# Editing a minibinder against an HTH domain-containing protein

The target is a helix-turn-helix (HTH) domain-containing protein from Enterobacteriaceae, and the sequence used here may be just one domain of it.

Target sequence: MFERQTRGSRMISIIIELYQSGSNTIDTLEEKFNVGTRTIYRDLEQLEPMVIRTSKGTYGLTTHVYRVLSRFIPNNTPD

Starting design: MEEEEEKEELIELIDLFMRFFRAVMKRYKVKKENSKAVMRMMRSMKEKARKGLITKEELIEELKEAFDVLLDIIDEAKEEEEEEEQ

Computed backbone of the complex, before any changes:
């Protein structure tokens, strides 16, 4: 689905991607959103405190954010 | 799905983003006028949700727009800080 891509649209899309995948690496986010490493790190920094680093190079949502999104988007089955 | 539960889901999401936007704007020391403008956008979304006047899809689109405004405000604050240091 190709809609108008804005910075805000990318921020929301990253949150949804992390919700759907459970957690994600920098490399995967770079590929998915077709942006460079510095851009992804900047995006993730700007998404604090909703997005946290779970291990080196791996990011996910806080438990509270995940719970709120799971009520809003109930189809999340990250298998 | 019950109408009241749908409103609660929307309101929870909006409250989550309001807390997030406040934290980000404080971190980047955004001007008060800009902070008030963003929070007015968020409160407007919340009122629509309370009145059952906004769908999930519409809320997502409004959140994208609010995020665009927030990011512009952050960029402005960063540029002002850099100029003052020179």
């Amino acid at each position: 689905m190709f809609e108008r891509q804005t910075r805000g649209s990318r921020m929301i899309s990253i949150i949804i991607e992390l919700y759907q995948s459970g957690s994600n690496t920098i490399d995967t986010l770079e590929e998915k959103f077709n942006v460079g490493t510095r851009t992804i790190y900047r995006d993730l920094e700007q998404l604090e405190p909703m997005v946290i680093r779970t291990s080196k190079g791996t990011y996910g949502l806080t438990t509270h954010v995940y719970r709120v999104l799971s009520r809003f988007i109930p189809n999340n089955t990250p298998d | 799905m019950e109408e009241e539960e749908e409103k609660e889901e929307l309101i929870e999401l909006i409250d989550l983003f309001m807390r997030f936007f406040r934290a980000v704007m404080k971190r980047y020391k955004v001007k008060k006028e800009n902070s008030k403008a963003v929070m007015r956008m968020m409160r407007s979304m919340k009122e629509k949700a309370r009145k059952g006047l906004i769908t999930k899809e519409e809320l997502i689109e409004e959140l994208k727009e609010a995020f665009d405004v927030l990011l512009d405000i952050i960029d402005e604050a960063k540029e002002e800080e850099e100029e003052e240091e020179q």

The site is mostly helical. Target M11, I12, I15, L47, M50, V65, V68 and F72 provide a hydrophobic surface, bordered by polar residues such as R7, E45, Q46, E48 and R71. The 86-residue binder covers it with two helices. Helix 1 runs from target R71 across V68 and M50 to E48, while helix 3 runs from target F72 past I12 to R7.

All structures and binding changes here are computed, not measured in the lab. Each mutant is made from, and compared with, the best design so far, called the parent. Because edits come in groups, explanations of their individual effects are inferences.

## R27K, K64E and F67W

Applied to the starting design, R27K, K64E and F67W are predicted to strongly disfavor binding. On helix 1, K27 keeps the salt bridge to target E48 but loses the hydrogen bond to that residue's backbone. On helix 3, E64 adds contact with target G8, and W67 reaches target I15. Extra contact is no guarantee of a better fit: the larger ring may sit awkwardly, or lysine may replace arginine poorly. The parent stays.

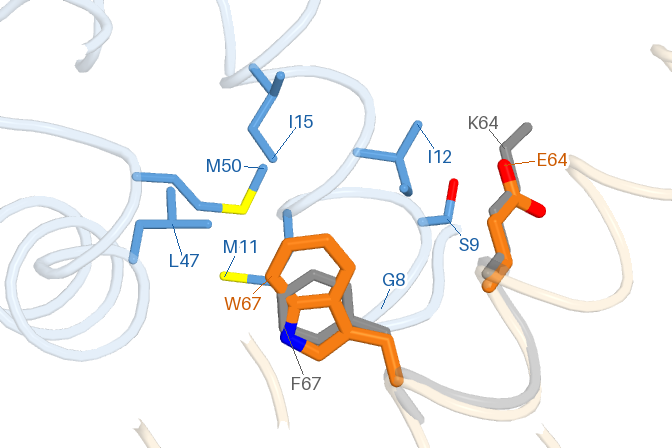
F67W and K64E near target G8, M11, I12 and L47, with old side chains in gray, new ones in orange and target residues in blue. The close-ups each come from a single predicted structure, whose polar contacts are dashed; the text goes by what most predictions agree on, which may be fewer bonds.

## E9K, L59F, K64Y and D68T

E9K, L59F, K64Y and D68T make predicted binding much weaker. The mutant cannot be placed reliably on the target, so its contacts are unknown. In the parent, binder E9 lies against target R71, where lysine could be repelled, and binder D68 hydrogen bonds to target T6 and the G8 backbone. The edits also put rings at positions facing target F72 and I12. None is kept.

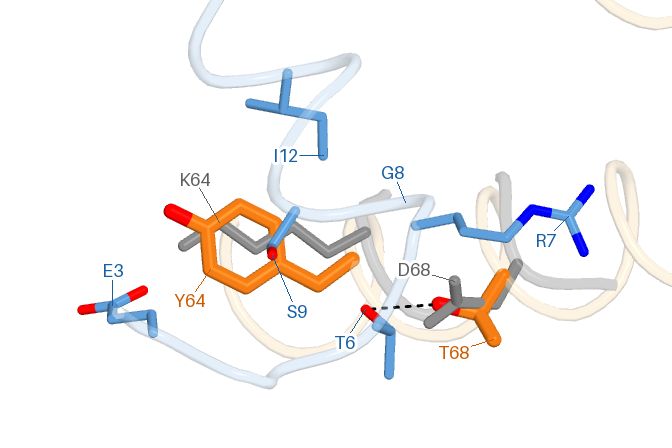
K64Y and D68T with target T6, R7, G8, S9 and I12.

## E9S and F20H

The predicted consequence of E9S and F20H is strengthened binding. Both lie on helix 1, where binder S9 still rests against target R71. H20 gives up phenylalanine's contact with target P49, keeps L47, E48 and M50, and adds a hydrogen bond to the target Q46 backbone. A ring that can both pack and hydrogen bond plausibly suits this boundary between hydrophobic and polar surface. This mutant becomes the parent.

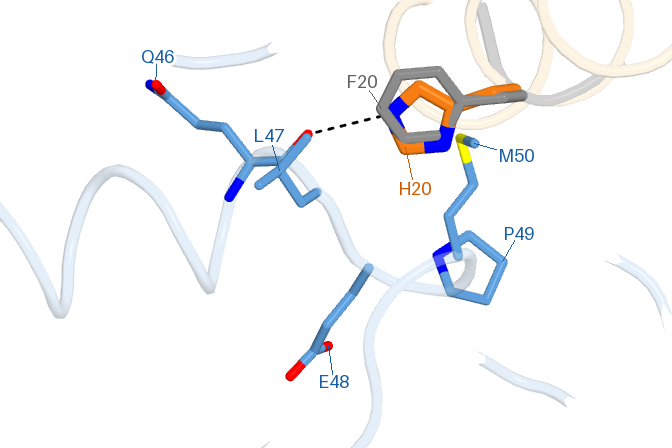
F20H beside target Q46, L47, E48, P49 and M50.

## E12K and R27I

Applied to the new parent, E12K and R27I disfavor binding in the prediction. Binder E12 forms salt bridges with target R67 and R71, whereas K12 brings a positive charge close to R71. Farther along helix 1, I27 cannot make arginine's hydrogen bonds to the target E45 and E48 backbone and has no lasting contact. Either loss could explain the result, and both edits are dropped.

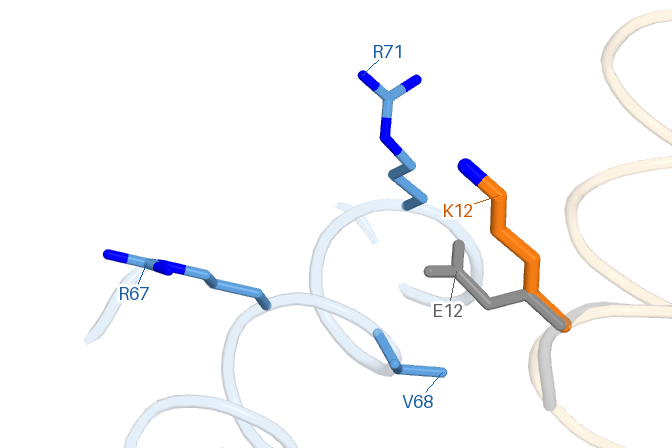
E12K near target R67, V68 and R71.

## M1H, L10S and K64E

M1H, L10S and K64E make modelled binding stronger. Binder position 1 makes no stable target contact before or after, and S10 only grazes target F72, which leucine packed against. E64 adds target G8 to its contacts with S9 and I12. Elsewhere, binder E5 gains a salt bridge to target R71, and binder I60 reaches target I12.

K64E was also in the first, much poorer mutant, so an edit cannot be judged by one group it appears in. All three edits carry forward into the new parent.

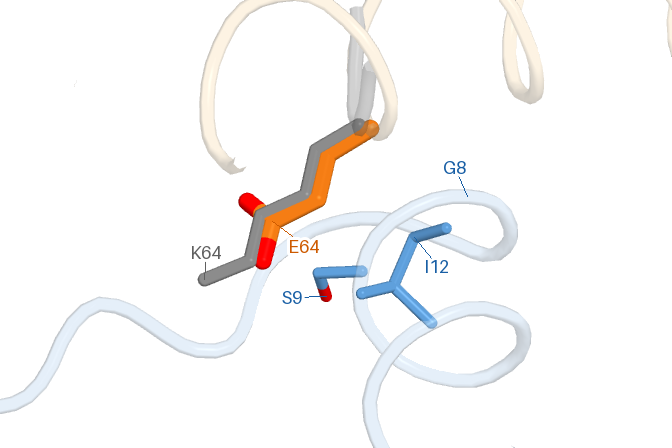
K64E against target G8, S9 and I12.

## L13Y and H20F

The expected consequence of L13Y and H20F is weakened binding. On helix 1, Y13 keeps target L69 and F72 but loses V68. Restoring phenylalanine at binder position 20 recovers contact with target P49 but removes the hydrogen bond to the Q46 backbone. This fits the idea that histidine helps here, although Y13 may share the blame. The parent is retained.

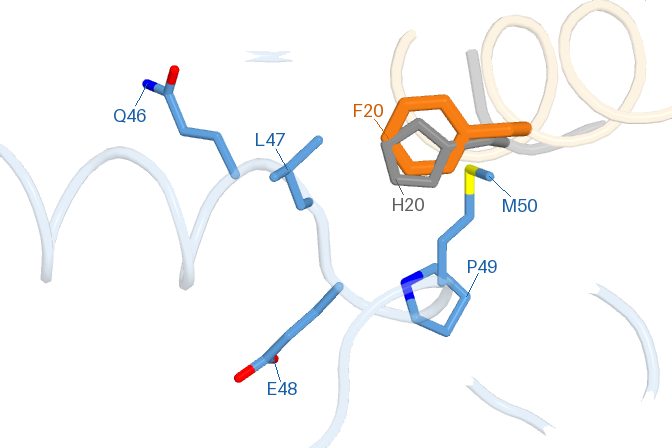
H20F beside target Q46, L47, E48, P49 and M50.

## L13Y, R27I, K56R and L59F

Applied together, L13Y, R27I, K56R and L59F are predicted to disfavor binding by a wide margin. Binder Y13, R56 and F59 all keep their predecessors' contacts, including target F72, while I27 again loses the backbone hydrogen bonds. Binder E5 also loses its salt bridge to target R71, and binder E12 leaves target V68. Larger side chains crowded around target F72 may shift the neighboring contacts. The edits are discarded.

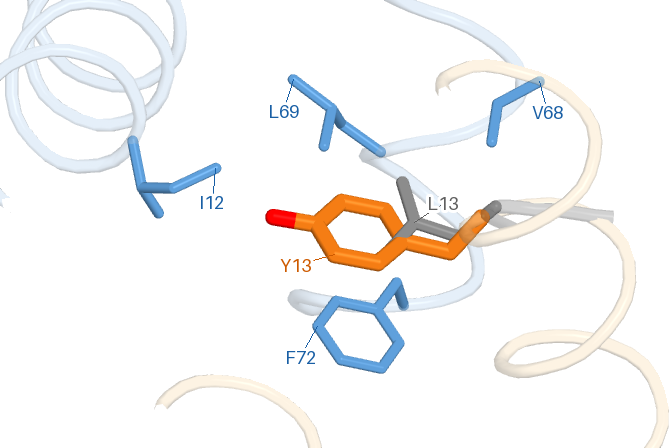
L13Y among target I12, V68, L69 and F72.

## E12Q, L16I, F17H and E64N

E12Q, L16I, F17H and E64N make computed binding weaker. Binder Q12 trades the salt bridge to target R71 for a neutral hydrogen bond, and N64 loses target G8. In the middle of helix 1, I16 loses target M50, while H17 loses both I15 and M50. Position 17 faces hydrophobic side chains, so histidine probably has less to offer there than at position 20. The parent is unchanged.

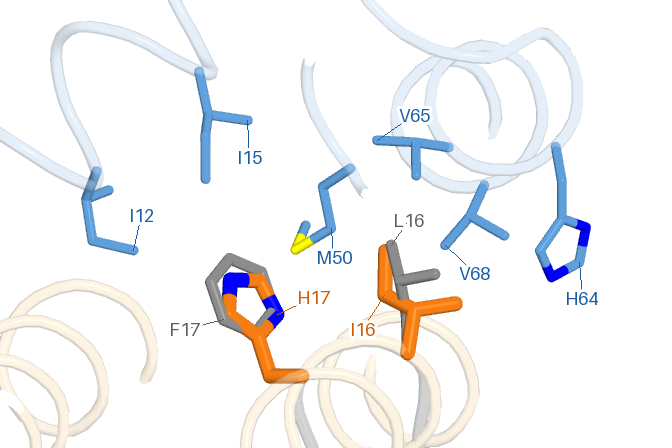
L16I and F17H facing target I12, I15, M50, V65 and V68.

## E5F, L13F and L16F

The predicted consequence of E5F, L13F and L16F is greatly weakened binding. Binder F5 packs against target R71 in place of a salt bridge. F13 and F16 keep the leucines' contacts, and F16 adds target H64. However, binder E8 loses its own salt bridge to target R71, and binder E12 loses target V68. The added bulk may displace helix 1 enough to spoil its charge pairing. Nothing carries forward.

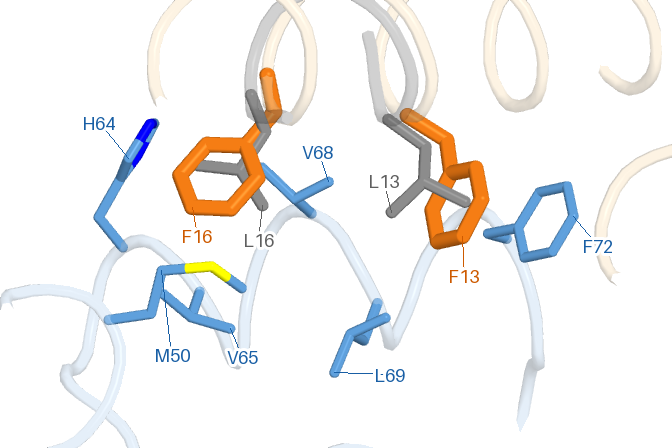
L16F and L13F against target M50, V65, V68, L69 and F72.

## L16H, K56D, I60L and L71A

Applied to the parent, L16H, K56D, I60L and L71A strongly disfavor predicted binding. Binder H16 brings a polar ring to hydrophobic surface and loses target V68. Along helix 3, D56 lacks lysine's hydrogen bond to the target F72 backbone, L60 loses target I12, and the small A71 no longer reaches target Q46. Every edit removes something, so the cost may be cumulative. The parent stays.

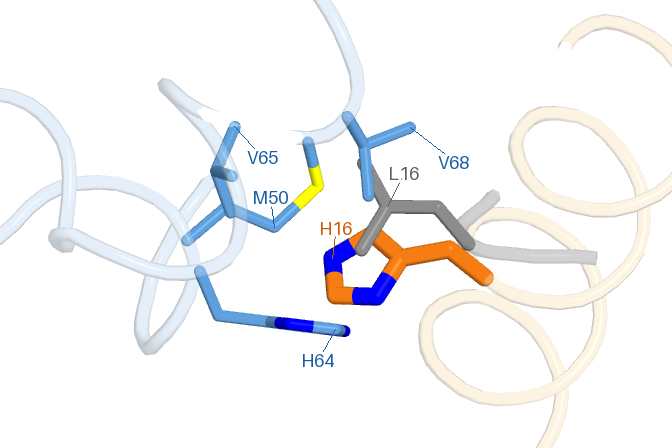
L16H near target M50, H64, V65 and V68.

## Y28F and E64M

Y28F and E64M make predicted binding essentially no different. Binder Y28 only brushes target E45 and Q46, so F28 gives up little by having no lasting contact. M64 packs against target G8, S9 and I12 just as glutamate does, suggesting that a negative charge is not essential at this position. With no clear gain, the edits are not kept.

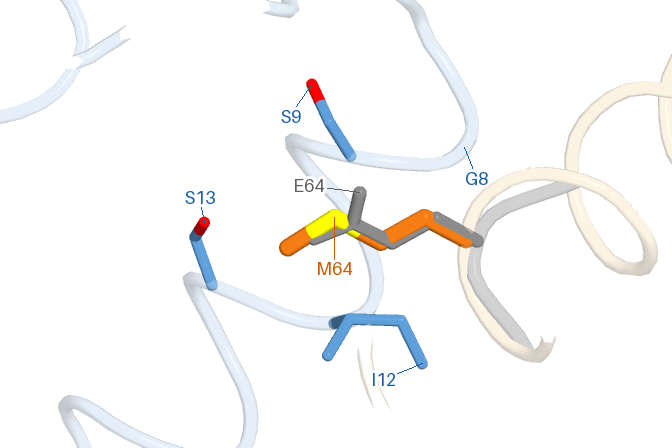
E64M beside target G8, S9, I12 and S13.

## F17V, Y28W, E64K and D75A

The modelled consequence of F17V, Y28W, E64K and D75A is weakened binding. Binder V17, much smaller than phenylalanine, no longer holds target I12, I15 or M50. On helix 3, A75 removes the salt bridge to target R7, and K64 loses target G8. W28 remains marginal despite its size. The lost central packing and salt bridge are the likeliest costs, and the parent is retained.

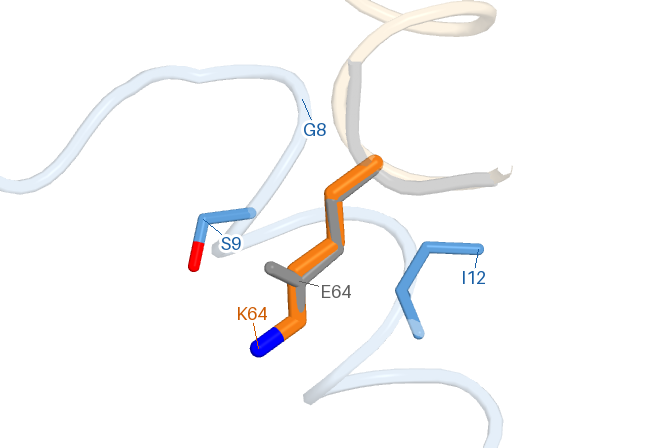
E64K beside target G8, S9 and I12.

## S9Y and F17W

Applied to the parent, S9Y and F17W are expected to disfavor binding. Binder Y9 keeps target R71 but loses F72, while W17 touches the same residues as phenylalanine. Other helix 1 contacts slip: the E5 salt bridge goes, E12 leaves target V68, and L13 leaves target L69. As before, larger rings may be disturbing their neighbors. Both edits are dropped.

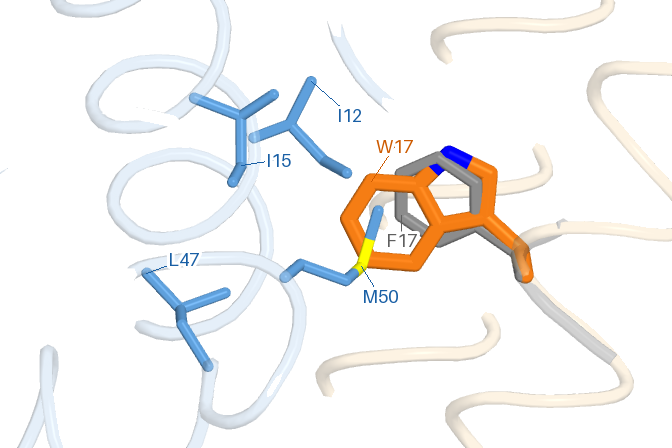
F17W against target I12, I15, L47 and M50.

## I60T, L71R and D75N

I60T, L71R and D75N, all on helix 3, make predicted binding weaker. Binder T60 makes only faint contact with target I12 and F72. The new arginine at binder position 71 hydrogen bonds to target Q46 but sits near the like charges of target R10 and R42. N75 loses the salt bridge to target R7, and binder D68 lets go of target T6. Making this end of the helix more positive probably clashes with the target's arginines. The parent stays.

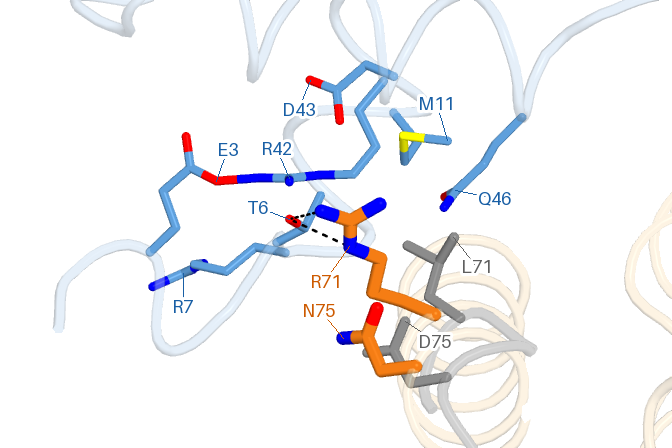
L71R and D75N near target T6, R7, R42 and Q46.

## R27D, Y28R, D68Y and D75Q

The computed consequence of R27D, Y28R, D68Y and D75Q is weakened binding. Binder D27 loses the hydrogen bonds to the target E45 and E48 backbone, and R28 hardly reaches the target. Binder D68 accepts hydrogen bonds from target T6 and the R7 and G8 backbone, a job well suited to a small carboxylate, and Y68 makes none of them. Q75 also loses target R7. These polar losses plausibly explain the result, and no edit is kept.

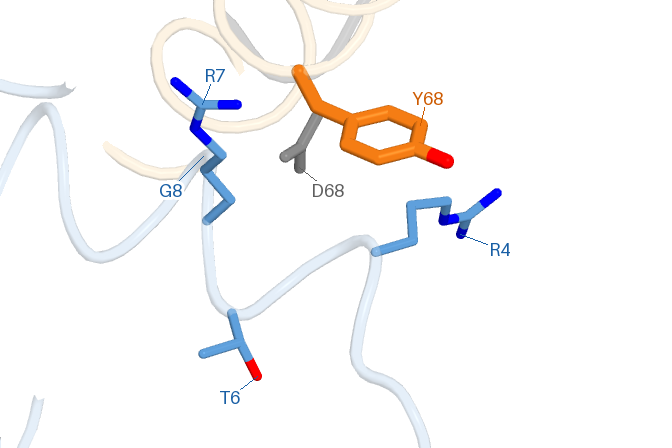
D68Y beside target R4, T6, R7 and G8.

## V24S, K26R, A49V and F67Y

Applied to the parent, V24S, K26R, A49V and F67Y favor predicted binding. Binder Y67 preserves phenylalanine's packing on target G8, M11, I12 and L47 and adds a hydrogen bond to Q46. From helix 1, S24 also hydrogen bonds to target Q46, which valine barely reached. Binder R27 gains a salt bridge to target E45 while losing its bond to the E48 backbone.

Binder positions 26 and 49 have no stable target contact, so the new bonds are the likelier source of the gain. This mutant becomes the parent.

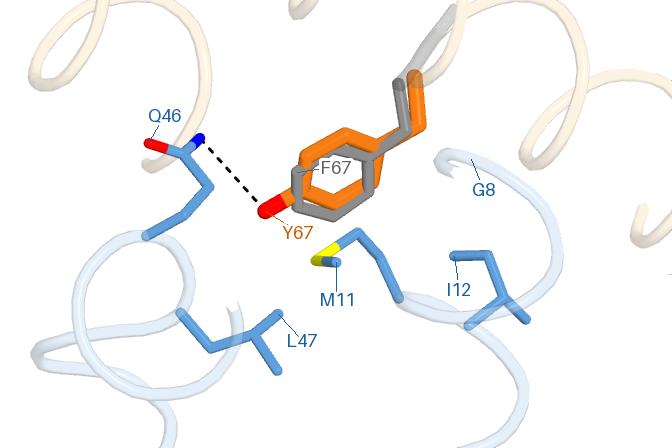
F67Y among target G8, M11, I12, Q46 and L47.

## E5D, S9T, F17Y and E64R

E5D, S9T, F17Y and E64R make modelled binding about the same. Binder D5 and T9 behave like their predecessors at target R71, while Y17 loses target I15. R64 gives up a salt bridge to target R4 and contact with G8, but hydrogen bonds to target S9 and S13. Gains and losses may cancel, and the parent is kept.

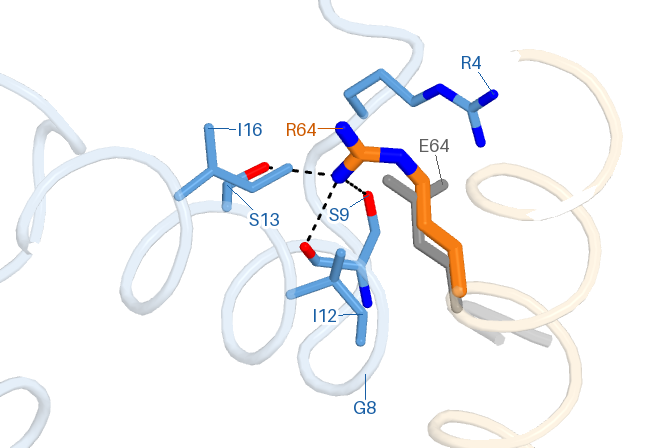
E64R near target R4, G8, S9, I12 and S13.

## The resulting design

The best design carries M1H, E9S, L10S, F20H, V24S, K26R, A49V, K64E and F67Y. It is predicted to bind much better than the starting design, with a confidently modelled interface.

Final sequence: HEEEEEKESSIELIDLFMRHFRASMRRYKVKKENSKAVMRMMRSMKEKVRKGLITKEELIEELEEAYDVLLDIIDEAKEEEEEEEQ

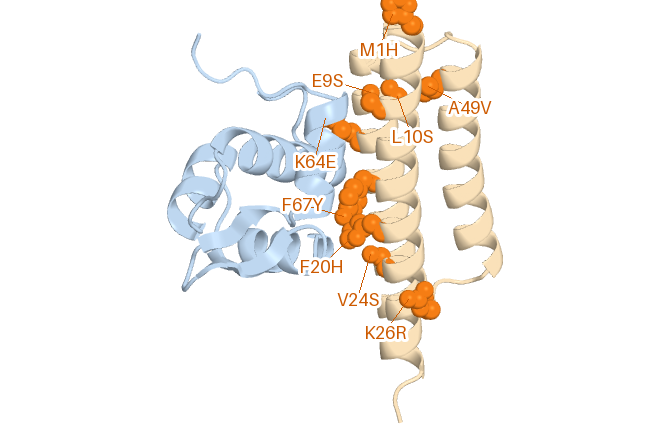
The final complex, with the target in pale blue, the binder in pale orange and side chains that differ from the start as orange spheres.

## What this target wants from a binder

The predictions favor a closely fitted hydrophobic center, though no edit was tested alone. Binder L13 and L16 cover target M50, V65, V68 and F72, while binder F17 covers target I12, I15 and M50. Binder L59 and I60 flank target F72, and binder L71 rests on target R7 and Q46.

Around target Q46, they favor side chains that hydrogen bond: histidine at binder position 20, serine at 24 and tyrosine at 67. At the edges, they favor matched polar partners. Binder E8 and E12 pair with target R71, D75 with target R7, and R27 with target E45. Binder D68 holds target T6 and the nearby backbone, and K56 bonds to the target F72 backbone. Binder position 64 is more tolerant, with glutamate, methionine and arginine appearing in comparable designs.

The predictions argue against rings at binder positions 13, 16 and 59, tryptophan at 17 or 67, and valine or histidine at 17. They also discourage replacing binder R27, D68 or D75, and placing positive charge near the target's arginines at binder positions 12 or 71.